Scientist: The target is a histidine kinase from Desulfobulbaceae, possibly just one domain of it.
Target sequence: MKDLQWNREFALEQAGEDEELLAELLELLISASGADLARIKQGYQEQDAGKMADAAHSIKGAAASLGIEEFRQTASALEQAGRSGDLAGAFALLPALEDIISQLADLK
Starting binder, 70 residues: QRRRRRRILREILDTAKESPFAEEVEKALEKVESPRQLKAVLGLLIHAFSGEDPEIAAAFYELYEEVEEE

Modelled complex:
């Protein structure tokens, strides 16, 4: 059974121990990641691996900043595939990335 | 320091206003009470723009460096 792991203590520390701010930072991550996911899908339709990599790069950094390692790792893999021009490899990672994004709202 | 923070907050909002997550940025900034918390918001914004809009990410980085921790 796969549950998304969250280093909440790390994220809370980044938010200055403020639970309300942490919740808002998580909402910001969800919204920004949703926009980046749409850009990745658009990049695939355009056969633009660089566009896919650029959007994945943003997800990778944001995920790292909030301590969501699986999210960072999946975004990193998609970015690397895109940078190498591997459209099929990047596309194959989309279901995993999308599943992680769908789980973010459950972290609270 | 309050004047600097107010200017930084204004610049963040202006810079992010065309983004699809501008409302979330505004809500997060409403919770900021300290320089550390302001840097947390800016840090996330730097990453959020780093792939598609590196000039915007750089603008947020400049603001990040202006924030002094107490």
């Amino acid at each position: 059974m796969k549950d998304l792991q969250w280093n909440r203590e790390f994220a809370l520390e980044q938010a200055g121990e403020d639970e309300e701010l942490l919740a808002e930072l998580l909402e910001l991550l969800i919204s920004a990641s949703g926009a980046d996911l749409a850009r990745i899908k658009q990049g695939y339709q355009e056969q633009d691996a660089g566009k896919m990599a650029d959007a994945a790069h943003s997800i990778k950094g944001a995920a790292a900043s909030l301590g969501i390692e699986e999210f960072r790792q999946t975004a990193s893999a998609l970015e690397q595939a895109g940078r190498s021009g591997d459209l099929a490899g990047a596309f194959a990672l989309l279901p995993a990335l999308e599943d992680i994004i769908s789980q973010l709202a459950d972290l609270k | 320091q309050r004047r600097r923070r107010r200017r930084i907050l204004r610049e963040i909002l202006d810079t992010a206003k065309e983004s699809p997550f501008a409302e979330e940025v505004e809500k997060a900034l409403e919770k900021v009470e300290s320089p550390r918390q302001l840097k947390a918001v800016l840090g996330l914004l730097i990453h959020a723009f780093s792939g598609e809009d590196p000039e915007i990410a750089a603008a947020f980085y400049e603001l990040y460096e202006e924030v002094e921790e107490e």
Every structure and every effect we discuss is computed, from predicted complexes judged at the binding interface, and none is measured. The first round makes one swap on the binder's third helix: Leu44 to Tyr. How does it fare?

Colleague: It is strongly disfavored by the calculation. Leu44 sits against the target's Leu25, Leu28 and Ala62, a nonpolar patch. With Tyr the prediction no longer settles on a trustworthy placement, perhaps because Tyr is bulkier and carries a polar hydroxyl. The starting design remains the reference.

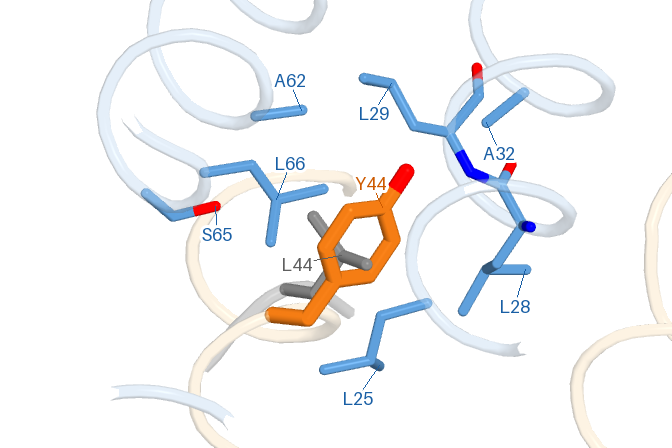
Leu44 to Tyr on the binder, old side chain gray and new one orange, with target residues Leu25, Leu28, Leu29, Ala32, Ala62, Ser65 and Leu66 in blue. Here and below, any dashes link polar atoms that lie close in one sampled model; some don't hold up in repeat predictions, and the text doesn't count them.

Scientist: Next is a loop position just after that helix, Glu52 to Arg. What does reversing the charge do?

Colleague: Computed binding goes up. Glu52 rests on the target's Arg39. Arg52 still does, and it adds a salt bridge with the target's Asp36. It also brings two positive charges close together, so the likely reading is that the new pairing outweighs that repulsion. Arg52 is carried forward in the new reference.

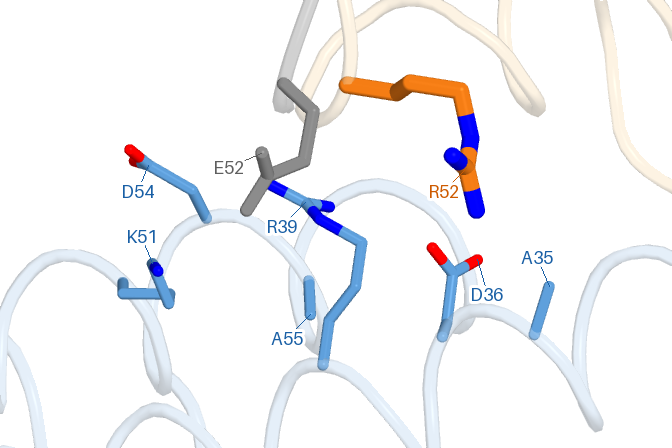
Glu52 to Arg on the binder, with target residues Ala35, Asp36, Arg39, Lys51, Asp54 and Ala55.

Scientist: On the second helix, the swap is Glu24 to Leu. Does a nonpolar side chain suit that spot?

Colleague: The calculation disfavors it by a large margin. In the reference, the binder's Glu24 contacts the target's Leu28 and Ser31. Leu24 keeps Leu28 and reaches Glu27, but loses Ser31. Elsewhere, Pro20 comes off the target's Ala35 and Arg52 loses its salt bridge. One plausible reason is that Leu has nothing polar to offer Ser31. The reference stands.

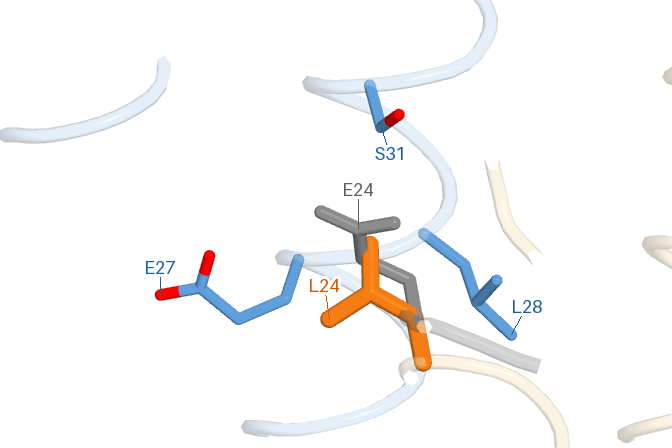
Glu24 to Leu on the binder, with target residues Glu27, Leu28 and Ser31.

Scientist: Four swaps arrive together in this round: Ala28 to Arg and Lys31 to Phe on helix two, Arg36 to Phe and Leu44 to Lys on helix three.

Colleague: Computed binding drops sharply, and no reliable pose emerges. Before the swaps, Ala28 only grazes the target. Lys31 pairs with the target's Glu20 and lies along Leu21 and Glu24, Arg36 hydrogen-bonds through its side chain to the backbone of Glu13, and Leu44 fills its nonpolar patch. A charged Lys44 probably fits that patch poorly, but the four can't be separated. Nothing is kept.

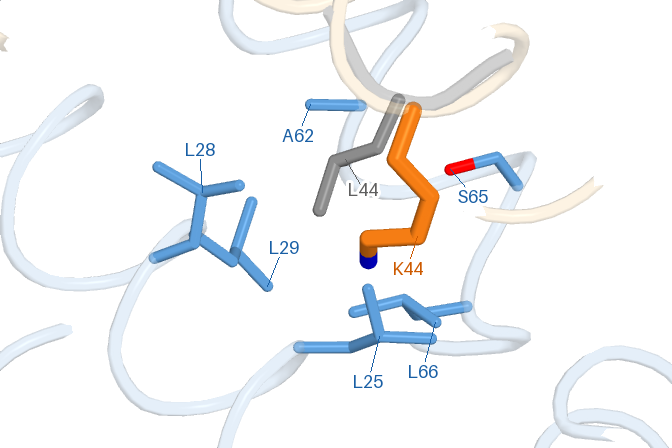
Leu44 to Lys, the variant laid onto the earlier design's pose, with target residues Leu25, Leu28, Leu29, Ala62, Ser65 and Leu66.

Scientist: Back to a single swap, Gly51 to Tyr, in the loop beside Arg52. What does a large side chain do there?

Colleague: It is heavily disfavored. Gly51 makes a backbone hydrogen bond to the target's Ser58. Tyr51 instead lies on Asp54 and His57, and that bond goes, as does the one from the backbone of Ala48. Ser50 picks up a hydrogen bond to Ser58, while contacts of Pro20 and Gln37 disappear. The bulk of Tyr likely shifts the binder locally. Gly51 stays in the reference.

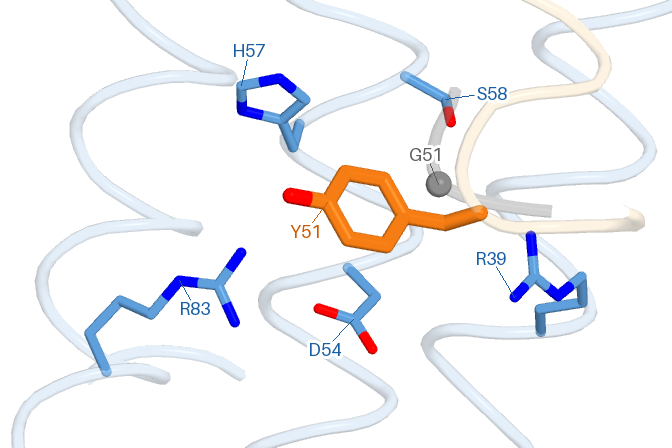
Gly51 to Tyr on the binder, with target residues Arg39, Asp54, His57, Ser58 and Arg83.

Scientist: Now another four at once: Ala40 to Glu, Leu44 to Ile and His47 to Asn on helix three, plus Arg52 to Gln in the loop.

Colleague: Computed binding goes down a long way. Glu40 gains contact with the target's Gln14, and Ile44 trades Ala62 for Leu66. Asn47 bonds through its side chain to the backbone of Gly61, but the backbone bond from residue 47 to Ser58 is lost. Gln52 hydrogen-bonds to Asp36 and Arg39, yet being neutral it can't form the salt bridge, which may contribute. Pro20, Val25 and Gln37 also lose contacts. No single swap can be blamed, and the reference is unchanged.

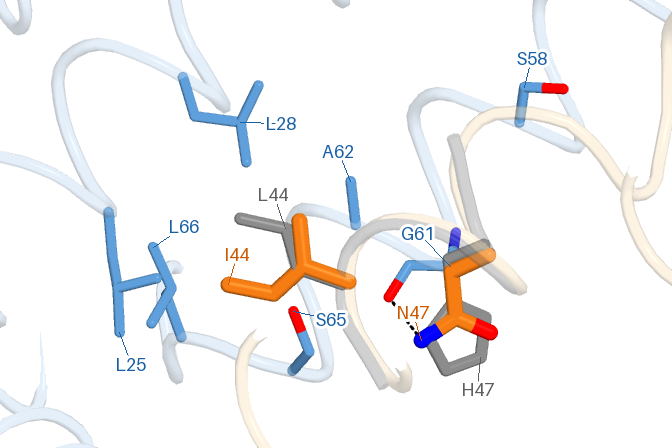
Leu44 to Ile and His47 to Asn on the binder, with target residues Leu25, Leu28, Ser58, Gly61, Ala62, Ser65 and Leu66.

Scientist: This round changes Phe21 to Asn in the loop before helix two, Val25 to Trp and Lys31 to Leu on that helix, and Arg36 to Asn on helix three.

Colleague: Strongly disfavored again, with no dependable placement for the complex. Phe21 had lain on the target's Leu28, Ser31 and Ala32, Val25 on Leu28, and Lys31 had its salt bridge with Glu20. Leu31 can't supply that charge, which is one likely cost among four tangled changes. All four are dropped.

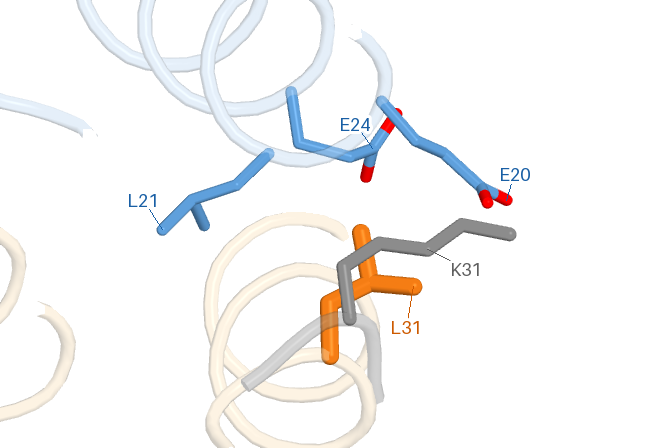
Lys31 to Leu on the binder, with target residues Glu20, Leu21 and Glu24.

Scientist: Four more together: Phe21 to Ile, Glu24 to Phe, Lys31 to Val, and Arg52 to Glu.

Colleague: The calculation disfavors the set by a wide margin. Ile21 touches the same three target residues as Phe21, and Phe24 even adds Glu27. Val31 keeps Glu20 and Leu21 but loses the salt bridge. Glu52 hydrogen-bonds to Ser58 while sitting near Asp36, so like charges now meet where opposites paired. That probably hurts, though the shares can't be divided. Contacts from Pro20, Val25 and His47 go too, and the reference holds.

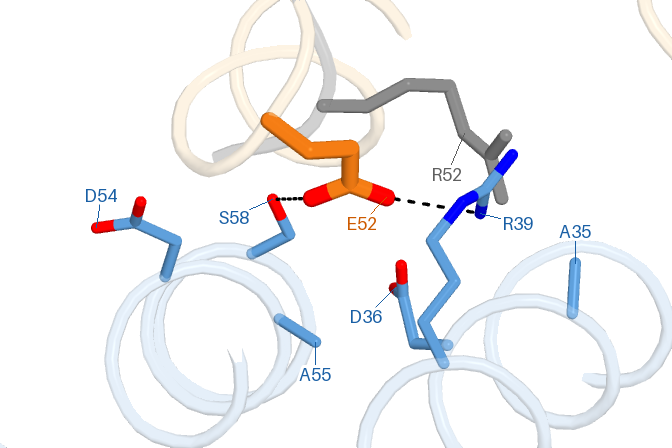
Arg52 to Glu on the binder, with target residues Ala35, Asp36, Arg39, Asp54, Ala55 and Ser58.

Scientist: Phe21 to His comes alone this time. Is a polar ring acceptable?

Colleague: No, computed binding falls steeply. His21 keeps all three contacts and even gains a hydrogen bond to the target's Ser31. The losses lie elsewhere: Pro20 leaves Ala35, and Gln37 loses its bond to Asp18. His is smaller and more polar than Phe, so it may suit nonpolar Leu28 and Ala32 less well. Phe21 remains.

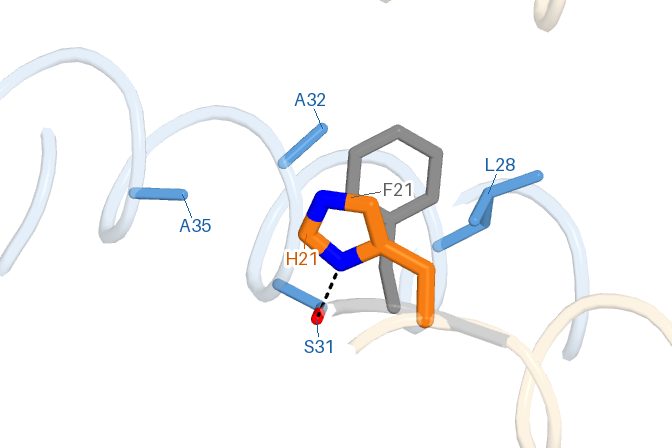
Phe21 to His on the binder, with target residues Leu28, Ser31, Ala32 and Ala35.

Scientist: And Lys27 to Ala, on helix two?

Colleague: The calculation is indifferent; computed binding stays about level. Lys27 only grazes the target's Glu24, and Ala27 does the same, so there is presumably little to lose. With no gain, the reference keeps Lys27.

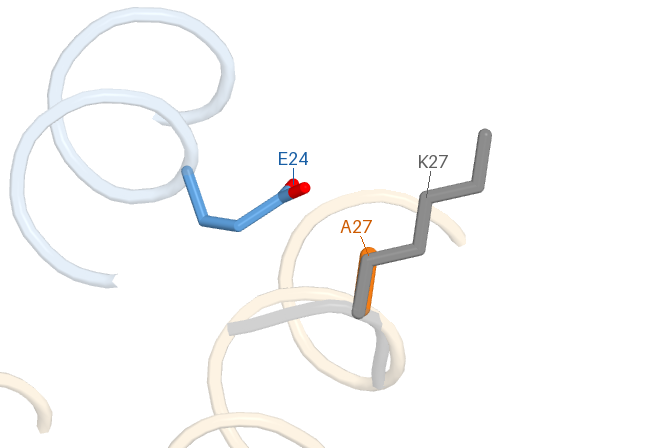
Lys27 to Ala on the binder, with target residue Glu24.

Scientist: Next, Phe21 to Val, Glu24 to Asp, Ala28 to Ser and Arg52 to Met, all in one design.

Colleague: Computed binding goes down by a large amount. Val21 holds the old contacts. Asp24 hydrogen-bonds to Ser31 but sits near the target's Glu27, a like charge. Ser28 still makes only light contact. Met52 spreads over Arg39, Lys51, Asp54 and Ala55, but having no charge it gives up the salt bridge with Asp36, a probable part of the cost. Val25 and His47 lose contacts as well. The set is set aside.

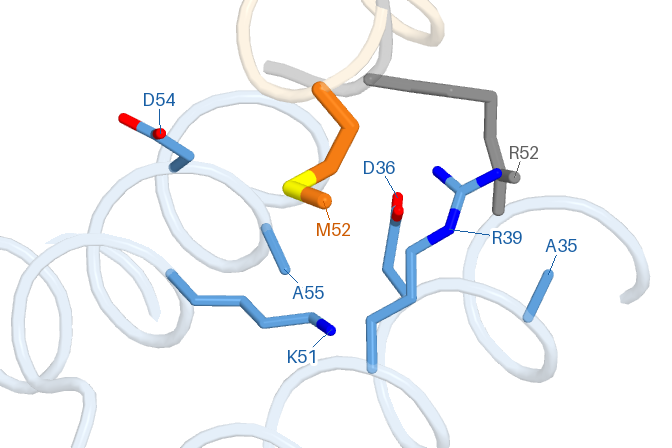
Arg52 to Met on the binder, with target residues Ala35, Asp36, Arg39, Lys51, Asp54 and Ala55.

Scientist: Phe49 to Leu is a single swap near the end of helix three. Does it register?

Colleague: Very much so: it is strongly disfavored. Yet Phe49 and Leu49 both make only slight contact with the target's Ser58. Phe21 loses Ser31, and His47 loses its backbone bond to Ser58, but these contacts don't really explain so large a drop. Phe49 stays.

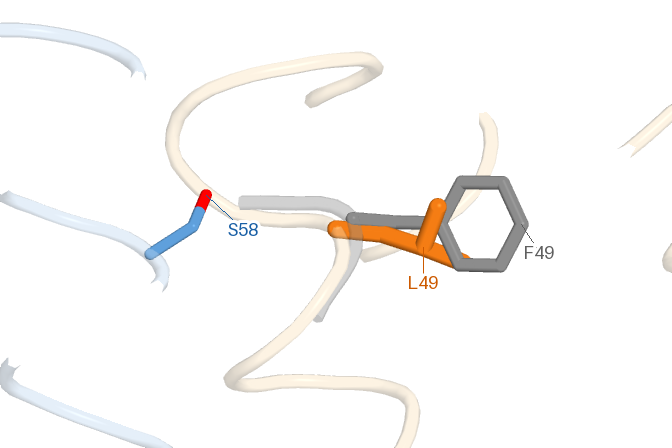
Phe49 to Leu on the binder, with target residue Ser58.

Scientist: This round combines Leu9 to Ile on helix one, Lys27 to Arg on helix two, and Gly43 to Ala and His47 to Gly on helix three.

Colleague: The combination is favored by the calculation. Arg27 forms salt bridges with the target's Glu24 and Glu27, where Lys27 barely made contact; opposite charges make that a plausible help. Ala43 lightly meets Ser65, and residue 9 has no steady contact either way. Gly47 gives up the backbone bond to Ser58 and keeps only light contacts. Ala40 gains Gln14, while Lys31, Gln37 and Leu44 each lose one contact. Credit can't be split, so all four swaps join Arg52 in the new reference.

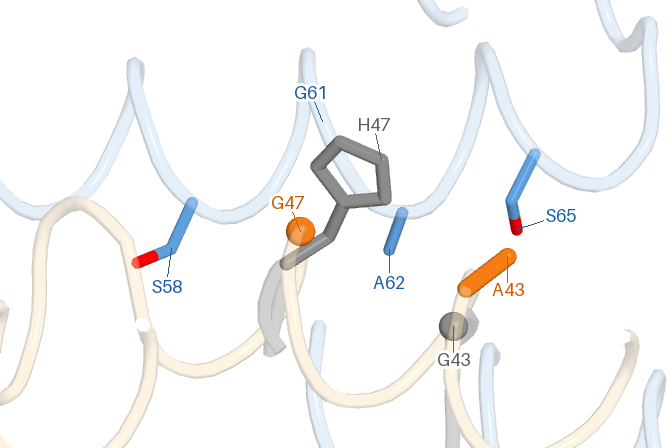
His47 to Gly and Gly43 to Ala on the binder, with target residues Ser58, Gly61, Ala62 and Ser65.

Scientist: From there, helix three takes Arg36 to Tyr, Gln37 to Met, Ala48 to Trp and Phe49 to His.

Colleague: The drop in computed binding is large, and the pose can't be trusted. In the reference, Gln37 hydrogen-bonds through its side chain to the backbone of the target's Ala15 and lies on Leu21, while Ala48 bonds to Ser58 through its backbone. Met37 can't make the hydrogen bond Gln37 makes, a possible factor among four. The reference is kept as it is.

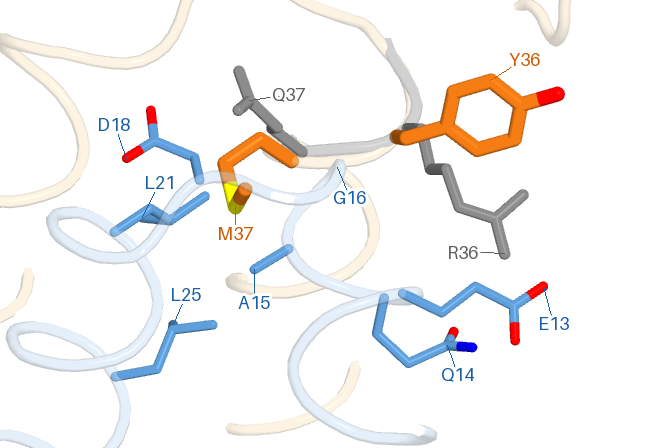
Gln37 to Met and Arg36 to Tyr, the variant laid onto the earlier design's pose, with target residues Glu13, Gln14, Ala15, Gly16, Asp18, Leu21 and Leu25.

Scientist: What about Ala48 to Glu by itself?

Colleague: It makes essentially no difference to computed binding. Glu48 keeps the backbone bond to Ser58 and adds contact with the target's Ala32, but its charge lies near Asp36, another acid. Gain and repulsion may roughly cancel. Ala48 is retained.

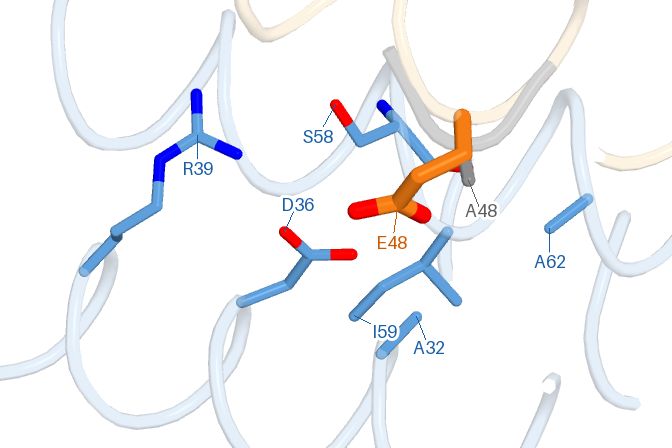
Ala48 to Glu on the binder, with target residues Ala32, Asp36, Arg39, Ser58, Ile59 and Ala62.

Scientist: Another group: Phe21 to Tyr, Arg27 to Asn, Ala43 to Thr and Leu45 to Tyr.

Colleague: Strongly disfavored, and the predicted complex loses its definition. Phe21 had rested on the target's Leu28 and Ala32, and Arg27 had bridged Glu24 and Glu27. Ala43 and Leu45 had made only faint contact. Neutral Asn27 can't replace those salt bridges, which may matter, but the round doesn't isolate it. None of the four is adopted.

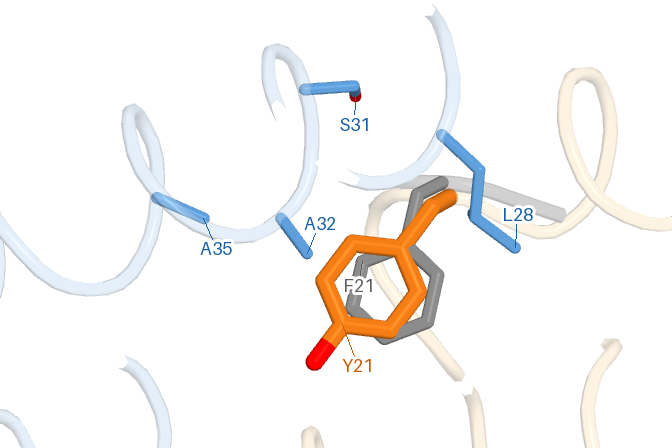
Phe21 to Tyr on the binder, with target residues Leu28, Ser31, Ala32 and Ala35.

Scientist: Then Ala40 to Leu, Leu45 to Lys and Gly47 to Asp on helix three, with Arg52 to Met in the loop.

Colleague: Computed binding goes far down, again without a believable pose. Ala40 had touched the target's Gln14, while Leu45 and Gly47 had made light contacts. Arg52 had its salt bridge with Asp36 and a backbone bond to Ser58. Met's lack of charge is a reasonable suspect, no more than that. The reference survives intact.

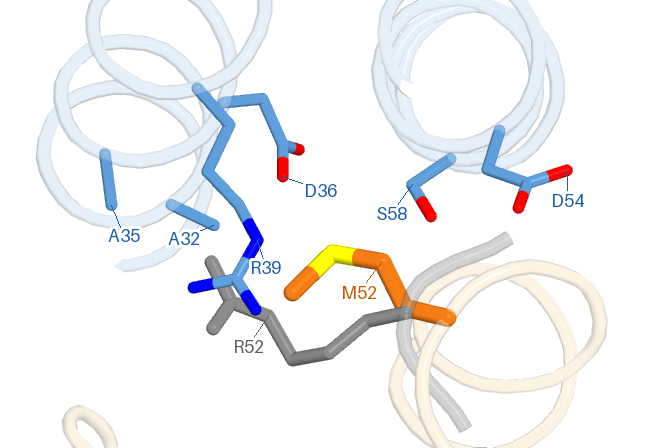
Arg52 to Met on the binder, with target residues Ala32, Ala35, Asp36, Arg39, Asp54 and Ser58.

Scientist: And Arg27 to Tyr, Arg36 to Lys, Leu44 to Phe and Phe49 to Asn?

Colleague: The calculation disfavors this set heavily too. Tyr27 loses both salt bridges, as expected of an uncharged side chain, and only grazes Glu24. Lys36 gains a side-chain bond to the backbone of the target's Glu13. Phe44 reaches Leu28, Leu29, Ala62 and Leu66 but leaves Leu25. Asn49 still barely meets Ser58, and Ala40 and Gly51 each lose a contact. The causes stay entangled, and the reference doesn't change.

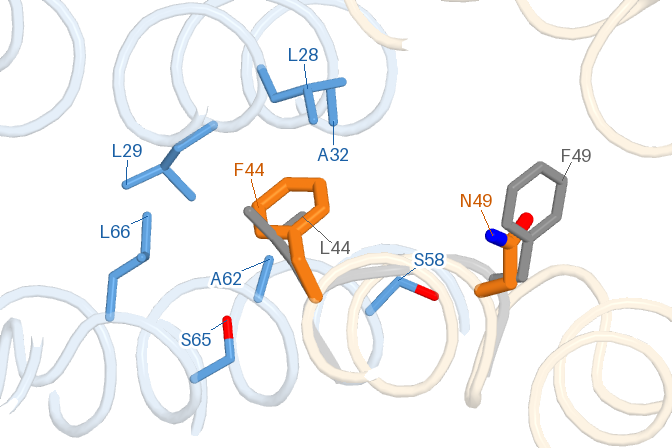
Leu44 to Phe and Phe49 to Asn on the binder, with target residues Leu28, Leu29, Ala32, Ser58, Ala62, Ser65 and Leu66.

Scientist: So which design comes out on top?

Colleague: The one carrying Ile9, Arg27, Ala43, Gly47 and Arg52. The calculation favors it over the starting design by a large margin, with a confident predicted interface.
Final binder: QRRRRRRIIREILDTAKESPFAEEVERALEKVESPRQLKAVLALLIGAFSGRDPEIAAAFYELYEEVEEE

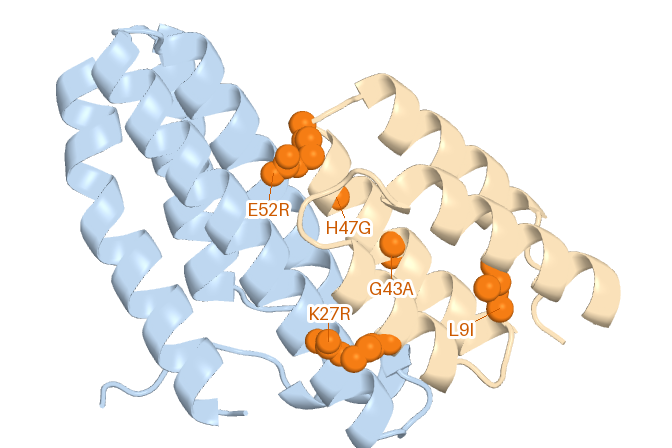
The whole final complex, target pale blue and binder pale orange, with the side chains that differ from the start as orange spheres.

Scientist: What does this target want from a binder, then?

Colleague: The predictions favor three things. First, nonpolar side chains against the target's Leu25, Leu28, Ala32 and Leu66. Leu44, Phe21 and Val25 do this. Tyr at 44 and His at 21 each fail alone, and the other replacements there fail only within groups.

Second, positive charge facing the target's acids. Arg52 pairs with Asp36, and its swap from Glu is the clearest single gain. Lys31 pairs with Glu20, and Arg27 with Glu24 and Glu27. The evidence for 31 and 27 comes only from grouped swaps, and Lys27 to Ala alone changes nothing.

Third, matched polar contacts. Glu24 meets Ser31, and Leu fails there alone. Gln37 bonds to the backbone of Ala15, and the binder's backbone at 48, 51 and 52 bonds to Ser58. Gly51 is best left small, since Tyr there is costly.

Scientist: And what should a designer avoid?

Colleague: By these predictions, avoid polar or oversized groups at 44, a polar ring at 21, and losing the positive charge at 52. Phe49 is best kept, though its contacts don't say why. Position 48 tolerates Glu. The separate merits of Ile9, Ala43 and Gly47 remain unresolved, because they arrive together with Arg27.